# Mutating a minibinder against a YigZ family protein

The target is a YigZ family protein from *Pediococcus*.

Target sequence: MKPILSVKENFKIEQDIKKSRFISRIIPIQSEEEANQLLTEIRTTEAKANHNCFAYILGDQQDIQRASDDGEPSGTAGAPILEVLKRENLTNVLIVVTRYFGGIKLGAGGLIRAYGSSTSLAVNNAALIQLVDQELLSIKLDYQNNDQLVYYLEQHHLNQLETEYTTQVTTTISISKEQLEPLKQELIGLFSGNVAFKDLGTKRVQIPYQKNEDDND

Starting minibinder: MPFSDVEIPVNHSPISRIIDDLFFALLDLMIYMQKIRDENDDDDDYDDDDDDGDGDGDGDEYDEFDIIDDIFYDIFQALRGLRAQAQQQ

Modelled complex:
Amino acid sequence: MKPILSVKENFKIEQDIKKSRFISRIIPIQSEEEANQLLTEIRTTEAKANHNCFAYILGDQQDIQRASDDGEPSGTAGAPILEVLKRENLTNVLIVVTRYFGGIKLGAGGLIRAYGSSTSLAVNNAALIQLVDQELLSIKLDYQNNDQLVYYLEQHHLNQLETEYTTQVTTTISISKEQLEPLKQELIGLFSGNVAFKDLGTKRVQIPYQKNEDDND
Amino acid sequence: MPFSDVEIPVNHSPISRIIDDLFFALLDLMIYMQKIRDENDDDDDYDDDDDDGDGDGDGDEYDEFDIIDDIFYDIFQALRGLRAQAQQQ
């Protein structure tokens, strides 16, 4: 099962390579239109930079991929940025690497290395997230059964989002798609069928993601 | 002509995954090389025994790392070409 990984918030970091400044921005995006607006803003903020190179990926299957060298030699900037995004399995992310030339040429291979390492630096220091789709379920039962339901949900670490008190008690929870039907069957058994359910659709939530690679060199 | 800032086609075939893995391995080596170059501080290998005010070699010399960069560039471009060919089927 391949997780859907992204970044929580904007992050910026820089490094110097051969006296050039490389400023890497990693930014969550929801659409190509948003990416284009952000690129316009960054080009304005960094108007004196020699290059504002970028790549982005969109879609749960990384379906949309774009890259730009922005005046660097072809294939020396956008491609390495994009390949880092692909290696890290990131989606819904824009990375912009801004270069201020420092007077020492890097050569084409050096540029690939510089853009690749600058992008990797941003990814390794950014707050990564996993996007998880959860099912919203309404559970309705009589007041006399509510304490048992609450105890059950707490014991199984199920997230209780909302409780409404009318003629009956209605509790809304979030749960994985895989656990939804097993939960319903267990609650039907627990309450002798005196429980009603309503599927309320799907909500996408973010959870913090930590890379499990521990590379001491 | 090399690629520019255009949409990159996506192909999920087994060959495309092999090409991706080759790119990832190459990137890992290039990023590791950058880490080594940062730790070595390219500027101080000229000045341990020499005090001429030469500016201590701003990294214009062609050394073993430059040779490796040239090799990595050639491999990187070959992989880009291979990906383009694989997307034609």
């Amino acid at each position: 099962m391949k997780p859907i990984l992204s970044v929580k918030e904007n992050f910026k970091i820089e490094q110097d390579i051969k006296k050039s400044r490389f400023i890497s921005r990693i930014i969550p995006i929801q659409s190509e239109e948003e990416a284009n607006q952000l690129l316009t803003e960054i080009r304005t903020t960094e108007a004196k930079a020699n290059h504002n190179c970028f790549a982005y990926i969109l879609g749960d299957q990384q379906d949309i991929q774009r890259a730009s060298d922005d005046g660097e030699p072809s294939g020396t900037a956008g491609a390495p940025i994009l390949e880092v995004l692909k290696r890290e399995n990131l989606t819904n992310v824009l990375i912009v690497v801004t270069r201020y030339f420092g007077g020492i040429k890097l050569g084409a291979g050096g540029l690939i290395r510089a853009y690749g390492s600058s992008t990797s630096l941003a990814v390794n220091n950014a707050a990564l997230i996993q996007l998880v789709d959860q099912e919203l379920l309404s559970i309705k039962l009589d007041y006399q059964n509510n304490d048992q339901l609450v105890y059950y949900l707490e014991q199984h670490h199920l997230n209780q989002l909302e409780t409404e008190y009318t003629t009956q008690v209605t509790t809304t929870i979030s749960i994985s798609k895989e656990q939804l039907e097993p939960l319903k069957q267990e609650l039907i058994g627990l309450f002798s069928g005196n429980v009603a359910f309503k599927d309320l659709g799907t909500k996408r939530v973010q959870i913090p993601y930590q890379k499990n690679e521990d590379d001491n060199d | 002509m090399p690629f520019s800032d255009v949409e990159i086609p996506v192909n999920h075939s087994p060959i495309s995954r092999i090409i991706d893995d080759l790119f990832f391995a190459l990137l890992d080596l290039m990023i590791y090389m950058q880490k080594i170059r940062d730790e070595n501080d390219d500027d101080d290998d000229y000045d341990d025994d020499d005090d001429d005010g030469d500016g201590d070699g701003d990294g214009d010399e062609y050394d073993e790392f430059d040779i490796i960069d040239d090799i990595f560039y050639d491999i990187f471009q070959a992989l880009r070409g291979l990906r383009a060919q694989a997307q034609q089927q």

Every structure and binding outcome here is a computed prediction, and none has been measured.

## Design 1: F23M/D49N/R80V

Q: On the binder, F23 in helix 1 rests against target E83, loop residue D49 has no lasting contact, and R80 in helix 3 grazes target S74, G75 and A79. Can F23M/D49N/R80V out-bind its parent, the starting design?

A: No, it is predicted to fall short. M23 still meets target E83, V80 makes no stable contact, and the binder shifts. Its N-terminal loop gains contacts, but L27 leaves target E83 and V84, suggesting that helix 1 sits less snugly.

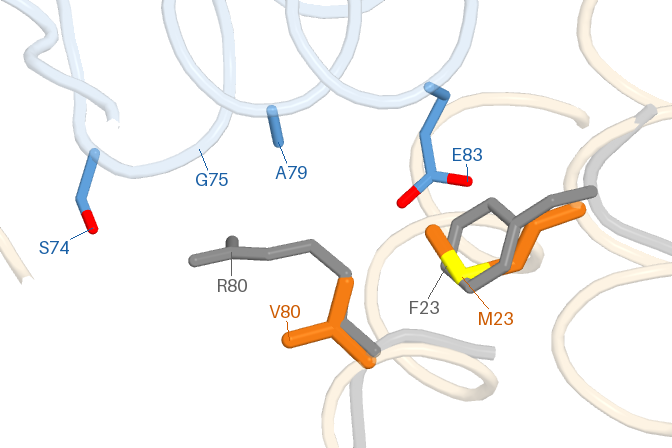
F23M and R80V near target S74, G75, A79 and E83, with old side chains gray, new ones orange and target residues blue. Throughout, dashed lines are the polar contacts of just the one model drawn; the text goes by what most predictions agree on, which may be fewer bonds.

## Design 2: M30F/I31L/D58I

Q: In helix 1, M30 touches target I112 and R113, and I31 lies against target G116, S117 and S120. Binder loop residue D58 has no regular partner. What happens with M30F/I31L/D58I?

A: Predicted binding decreases. F30 and L31 keep those contacts, and F30 adds target G109. However, binder M33 loses target R113 and binder Q34 loses target I17, so the new shapes may disturb the next helical turn.

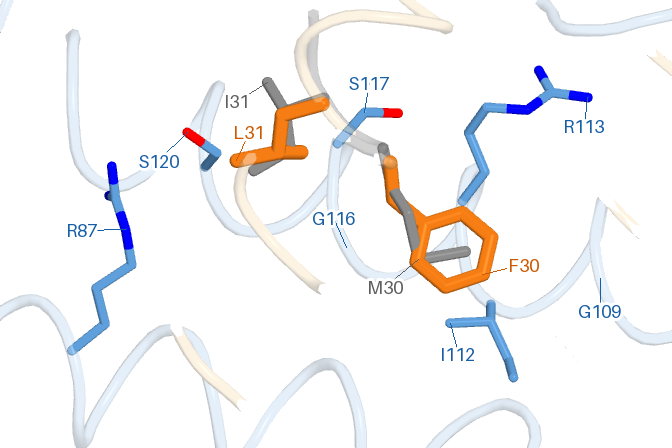
M30F and I31L beside target G109, I112, R113, G116, S117 and S120.

## Design 3: D20E/F24M/Q34L

Q: Along helix 1, D20 forms a salt bridge with target K86, and F24 leans on target K86 and R87. Binder Q34 touches target I17, R113 and S117, hydrogen-bonding to R113. What's the likely effect of D20E/F24M/Q34L?

A: Likely a large loss in binding, with no reliable complex predicted. Leucine cannot make glutamine's side-chain hydrogen bond, and methionine lacks phenylalanine's flat face. Either could contribute.

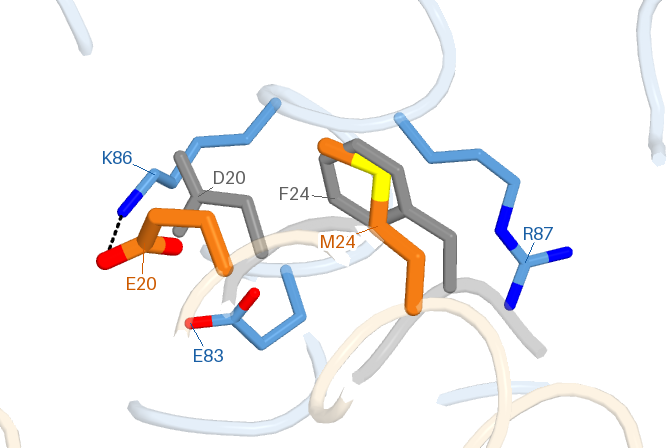
D20E and F24M with target E83, K86 and R87.

## Design 4: F23W/F24M/Q77G

Q: Binder F23 and F24 cover target E83, K86 and R87, while Q77 in helix 3 brushes target S74, G75 and I112. Can F23W/F24M/Q77G beat the parent?

A: No, it falls far short in the prediction, and its placement is uncertain. F24M is again a suspect, but tryptophan could also crowd the interface, and glycine could loosen helix 3.

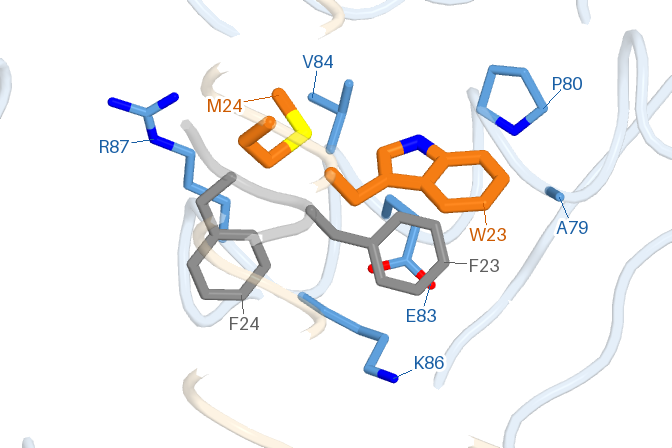
F23W and F24M near target P80, E83, V84, K86 and R87.

## Design 5: I8V/V10N/Q34I

Q: In the binder's N-terminal loop, I8 touches target Q65 and L82 and shares a backbone hydrogen bond with Q65, while V10 meets target D63 and Q65. Binder Q34 hydrogen-bonds to target R113. What happens if we introduce I8V/V10N/Q34I?

A: Modelled binding drops sharply. V8 and N10 only skim the target, and I34 touches R113 without the hydrogen bond. Both the loop and helix 1 appear to lose some grip.

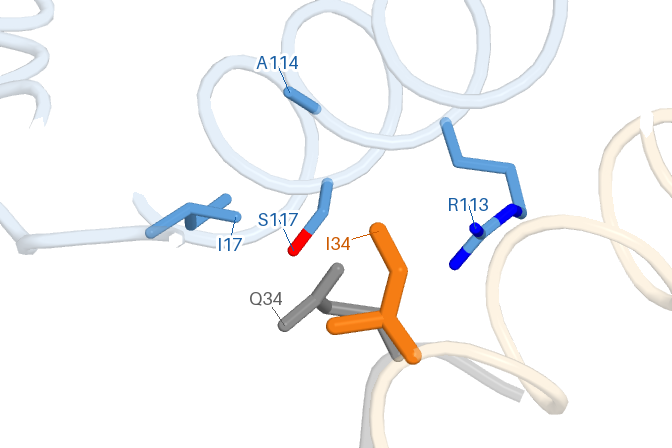
Q34I among target I17, R113, A114 and S117.

## Design 6: D69E/Q77T

Q: In helix 3, D69 sits against target G109 and forms a salt bridge with target R113, while Q77 makes only glancing contacts. What's the likely effect of D69E/Q77T?

A: A large loss is predicted. E69 keeps the salt bridge but leaves G109, and T77 has no lasting contact. Binder I31 and M33 also lose target S120 and R113, respectively. Glutamate's extra length may fit poorly, or branched threonine may strain the helix.

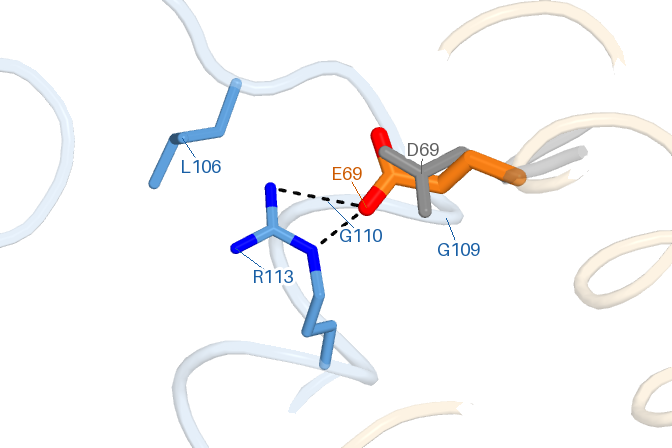
D69E with target L106, G109, G110 and R113.

## Design 7: F23R/Q34W

Q: In helix 1, F23 contacts target E83, and Q34 nestles among target I17, R113 and S117. Can F23R/Q34W out-bind the parent?

A: No, it is predicted to do far worse, and no convincing bound arrangement emerges. Arginine could in principle pair with E83, but it sacrifices an aromatic surface, and tryptophan may be too bulky for glutamine's site.

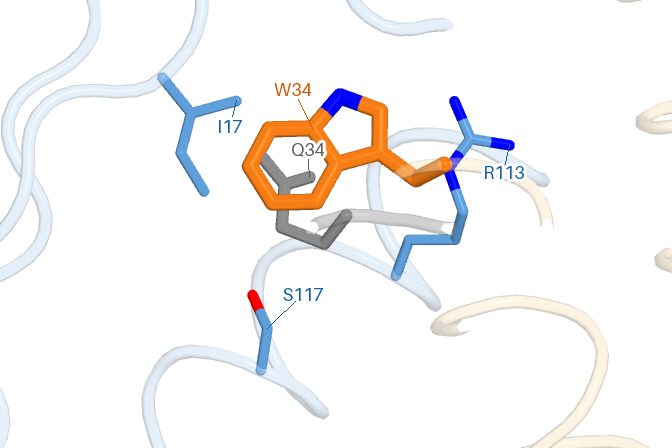
Q34W beside target I17, R113 and S117.

## Design 8: D20E/D58Y

Q: Binder D20 pairs with target K86 while lying near the target's similarly charged E83. Binder D58 has no stable contact. Suppose we introduce D20E/D58Y: what happens?

A: Predicted binding stays about level. E20 keeps both charged neighbours, and Y58 finds no partner. The binder shifts, with I8 losing target Q65 and D5 losing target S68, and the contacts don't explain why this costs so little. Either acid seems acceptable at position 20, but the parent stays.

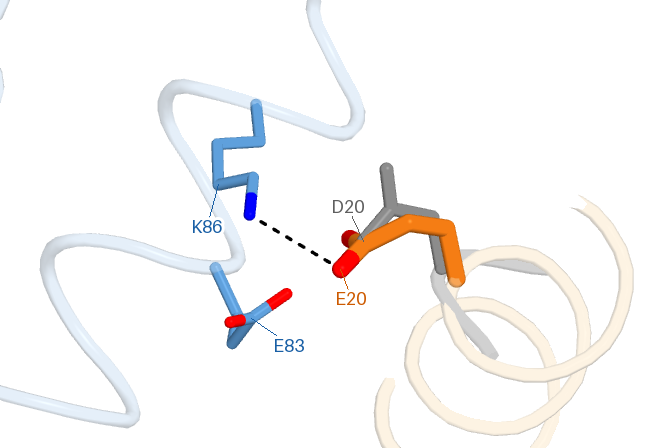
D20E with target E83 and K86.

## Design 9: D38T/D58E

Q: D38 in helix 1 just reaches target Q15, and binder loop residue D58 holds nothing on the target. What's the likely effect of D38T/D58E?

A: Likely no real change in computed binding. Neither new residue engages the target, which fits peripheral roles. The binder again shifts and loses its loop contacts with target Q65 and S68, and neither mutation is kept.

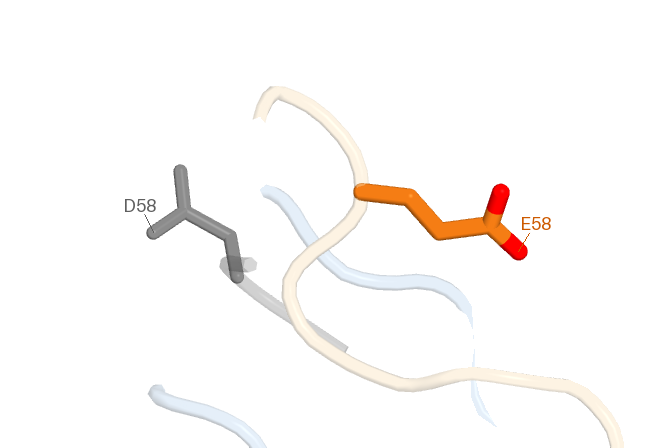
D58E, with the old binder laid onto the new pose and no target residue close enough to draw.

## Design 10: F3T/F23N/L27A

Q: F3 in the N-terminal loop has no settled contact. In helix 1, F23 touches target E83, and L27 touches target E83 and V84. Can F3T/F23N/L27A surpass the parent?

A: No, predicted binding is far weaker, and the binder cannot be placed with confidence. Asparagine and alanine probably strip too much nonpolar surface from helix 1.

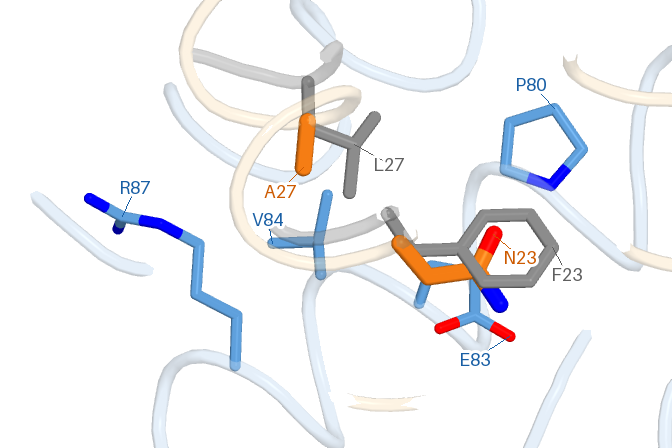
F23N and L27A near target P80, E83, V84 and R87.

## Design 11: S4N/D5E/L27I

Q: In the binder's loop, S4 has no regular partner and D5 rests on target S68. L27 in helix 1 meets target E83 and V84. What happens with S4N/D5E/L27I?

A: Predicted binding increases, and this becomes the parent. N4 grazes target S68, E5 lies against target F54 and R66, and I27 adds target R87. Binder F3 now settles against target N36 and F54 and makes a backbone hydrogen bond to S68, though binder I31 loses target G116 and S117. A better-seated loop may explain the gain, but no single mutation can be credited.

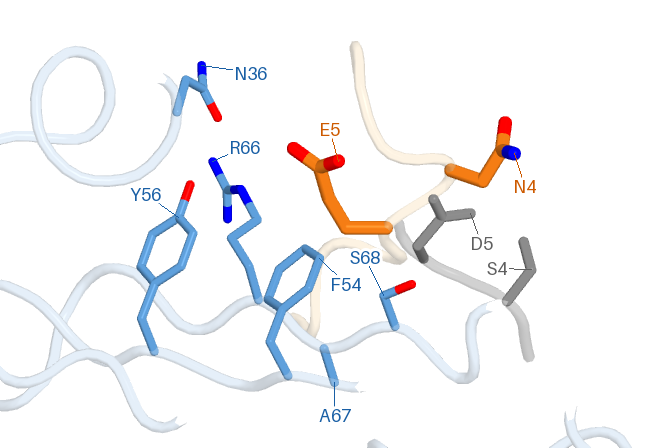
S4N and D5E with target N36, F54, Y56, R66, A67 and S68.

## Design 12: F3V/K35Q/R83I

Q: Binder F3 now sits among target N36, L39, T40, R43 and F54. K35 in helix 1 has no lasting contact, and R83 in helix 3 forms a salt bridge with target E83. What's the likely effect of F3V/K35Q/R83I?

A: Likely a large loss, with no dependable pose predicted. Valine may be too small for the ring's site, and isoleucine cannot form the salt bridge.

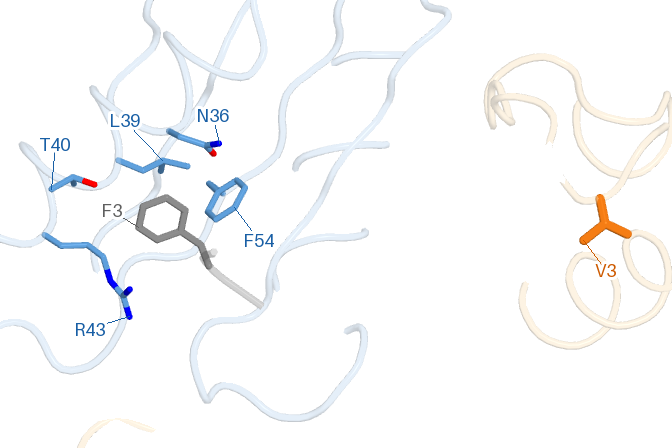
F3V laid onto the parent's pose, near target N36, L39, T40, R43 and F54.

## Design 13: E7Q/D69K

Q: Two binder acids pair with target arginines: E7 in the loop with R66, and D69 in helix 3 with R113. Can E7Q/D69K out-bind the parent?

A: No, it is expected to fall far short, and the modelled complex is unreliable. Charge is a plausible cause, since one acid is neutralized and the other becomes a lysine that could repel R113.

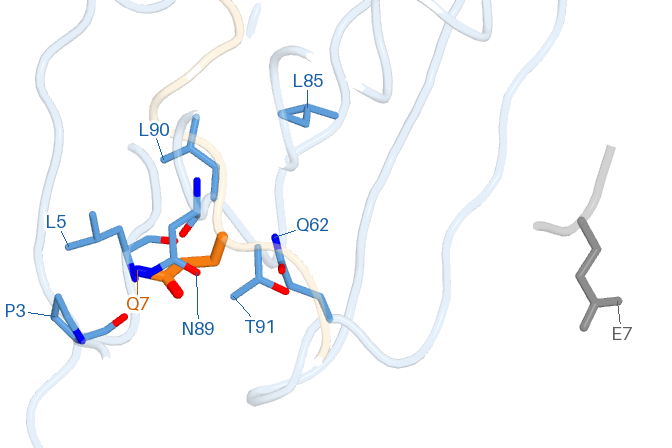
E7Q laid onto the parent's pose, with target P3, L5, Q62, L85, N89, L90 and T91.

## Design 14: M30F/E64I

Q: M30 in helix 1 touches target I112 and R113, while E64 in helix 3 has no stable target contact. What happens if we introduce M30F/E64I?

A: Predicted binding increases, giving a new parent. F30 adds target G109, where the lack of a side chain may leave room for a ring. Binder I27 gains target P80, I31 regains target S117, and D47 forms a salt bridge with target K19. I64 holds no contact but could act indirectly. M30F also appears in the losing design 2, so the accompanying mutations or the parent seem to matter.

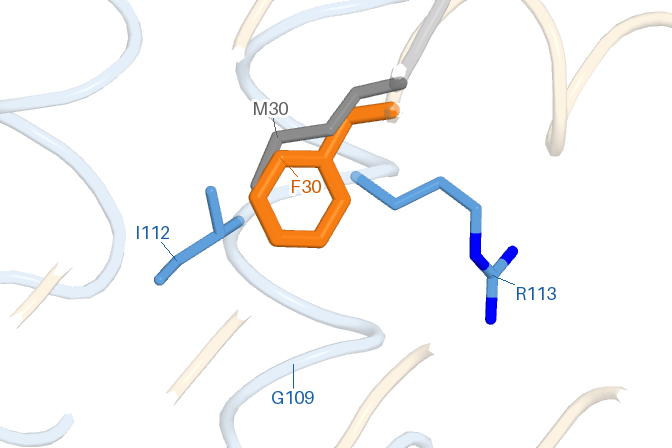
M30F against target G109, I112 and R113.

## Design 15: V6A/E7R/Q34N

Q: In the binder's loop, V6 shares a backbone hydrogen bond with target A67, and E7 pairs with target R66. Q34 in helix 1 contacts target I17, R113 and S117. What's the likely effect of V6A/E7R/Q34N?

A: Likely a large loss in predicted binding. A6 only brushes the target, and R7 finds target E32 but sits beside the target's positive R66. N34 hydrogen-bonds to R113 and S117 yet no longer reaches I17. Binder F3 and D47 lose contacts too. Repulsion in the loop and the shorter amide may both contribute.

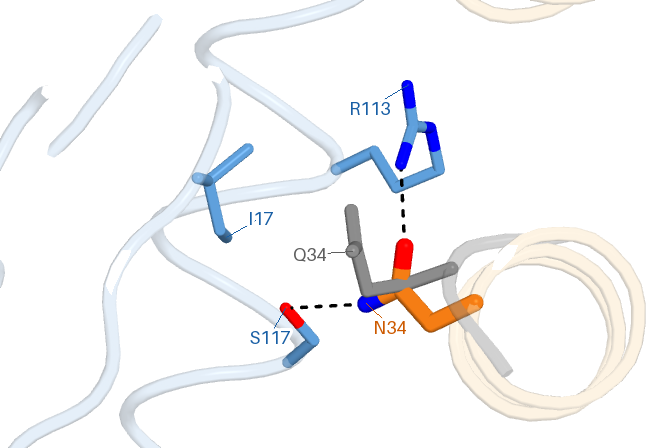
Q34N with target I17, R113 and S117.

## What this target wants from a binder

The best predicted binder is design 14, which carries S4N/D5E/L27I/M30F/E64I relative to the start.

Final sequence: MPFNEVEIPVNHSPISRIIDDLFFALIDLFIYMQKIRDENDDDDDYDDDDDDGDGDGDGDEYDIFDIIDDIFYDIFQALRGLRAQAQQQ

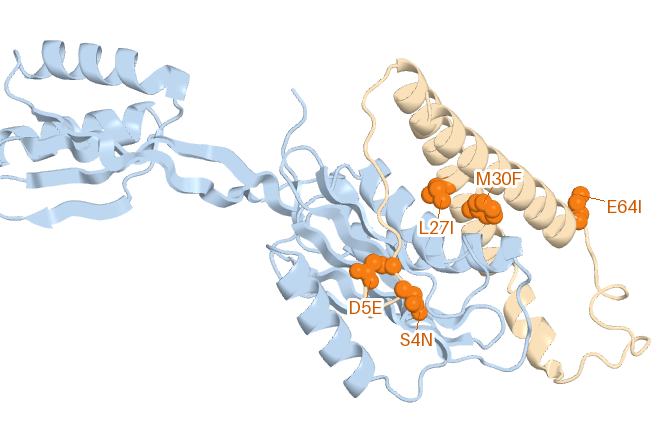
The final complex, with the target pale blue, the binder pale orange and side chains that differ from the start as orange spheres.

The predictions favor an N-terminal loop lying along the target's strand, with binder V6 and I8 making backbone hydrogen bonds to target A67 and Q65. They favor an aromatic F3 near target F54, an acidic E7 opposite target R66, and nonpolar side chains at binder positions 8 and 10.

In helix 1, they favor substantial hydrophobic residues: F23, F24 and I27 against the target's P80–R87 stretch, and F30 and I31 against its G109–S120 stretch. Binder Y73 and F76 add aromatic cover from helix 3, though neither is varied here.

Around that core, binder D20, D28 and R83 pair with target K86, R87 and E83, respectively, while binder Q34 and D69 hold target R113. Every design that replaces Q34 or D69 fares far worse, although always alongside other mutations.

The predictions argue against shrinking the hydrophobic anchors, placing positive charges opposite target R66 or R113, and assuming that a similar side chain of a different length will serve at binder positions 34 and 69.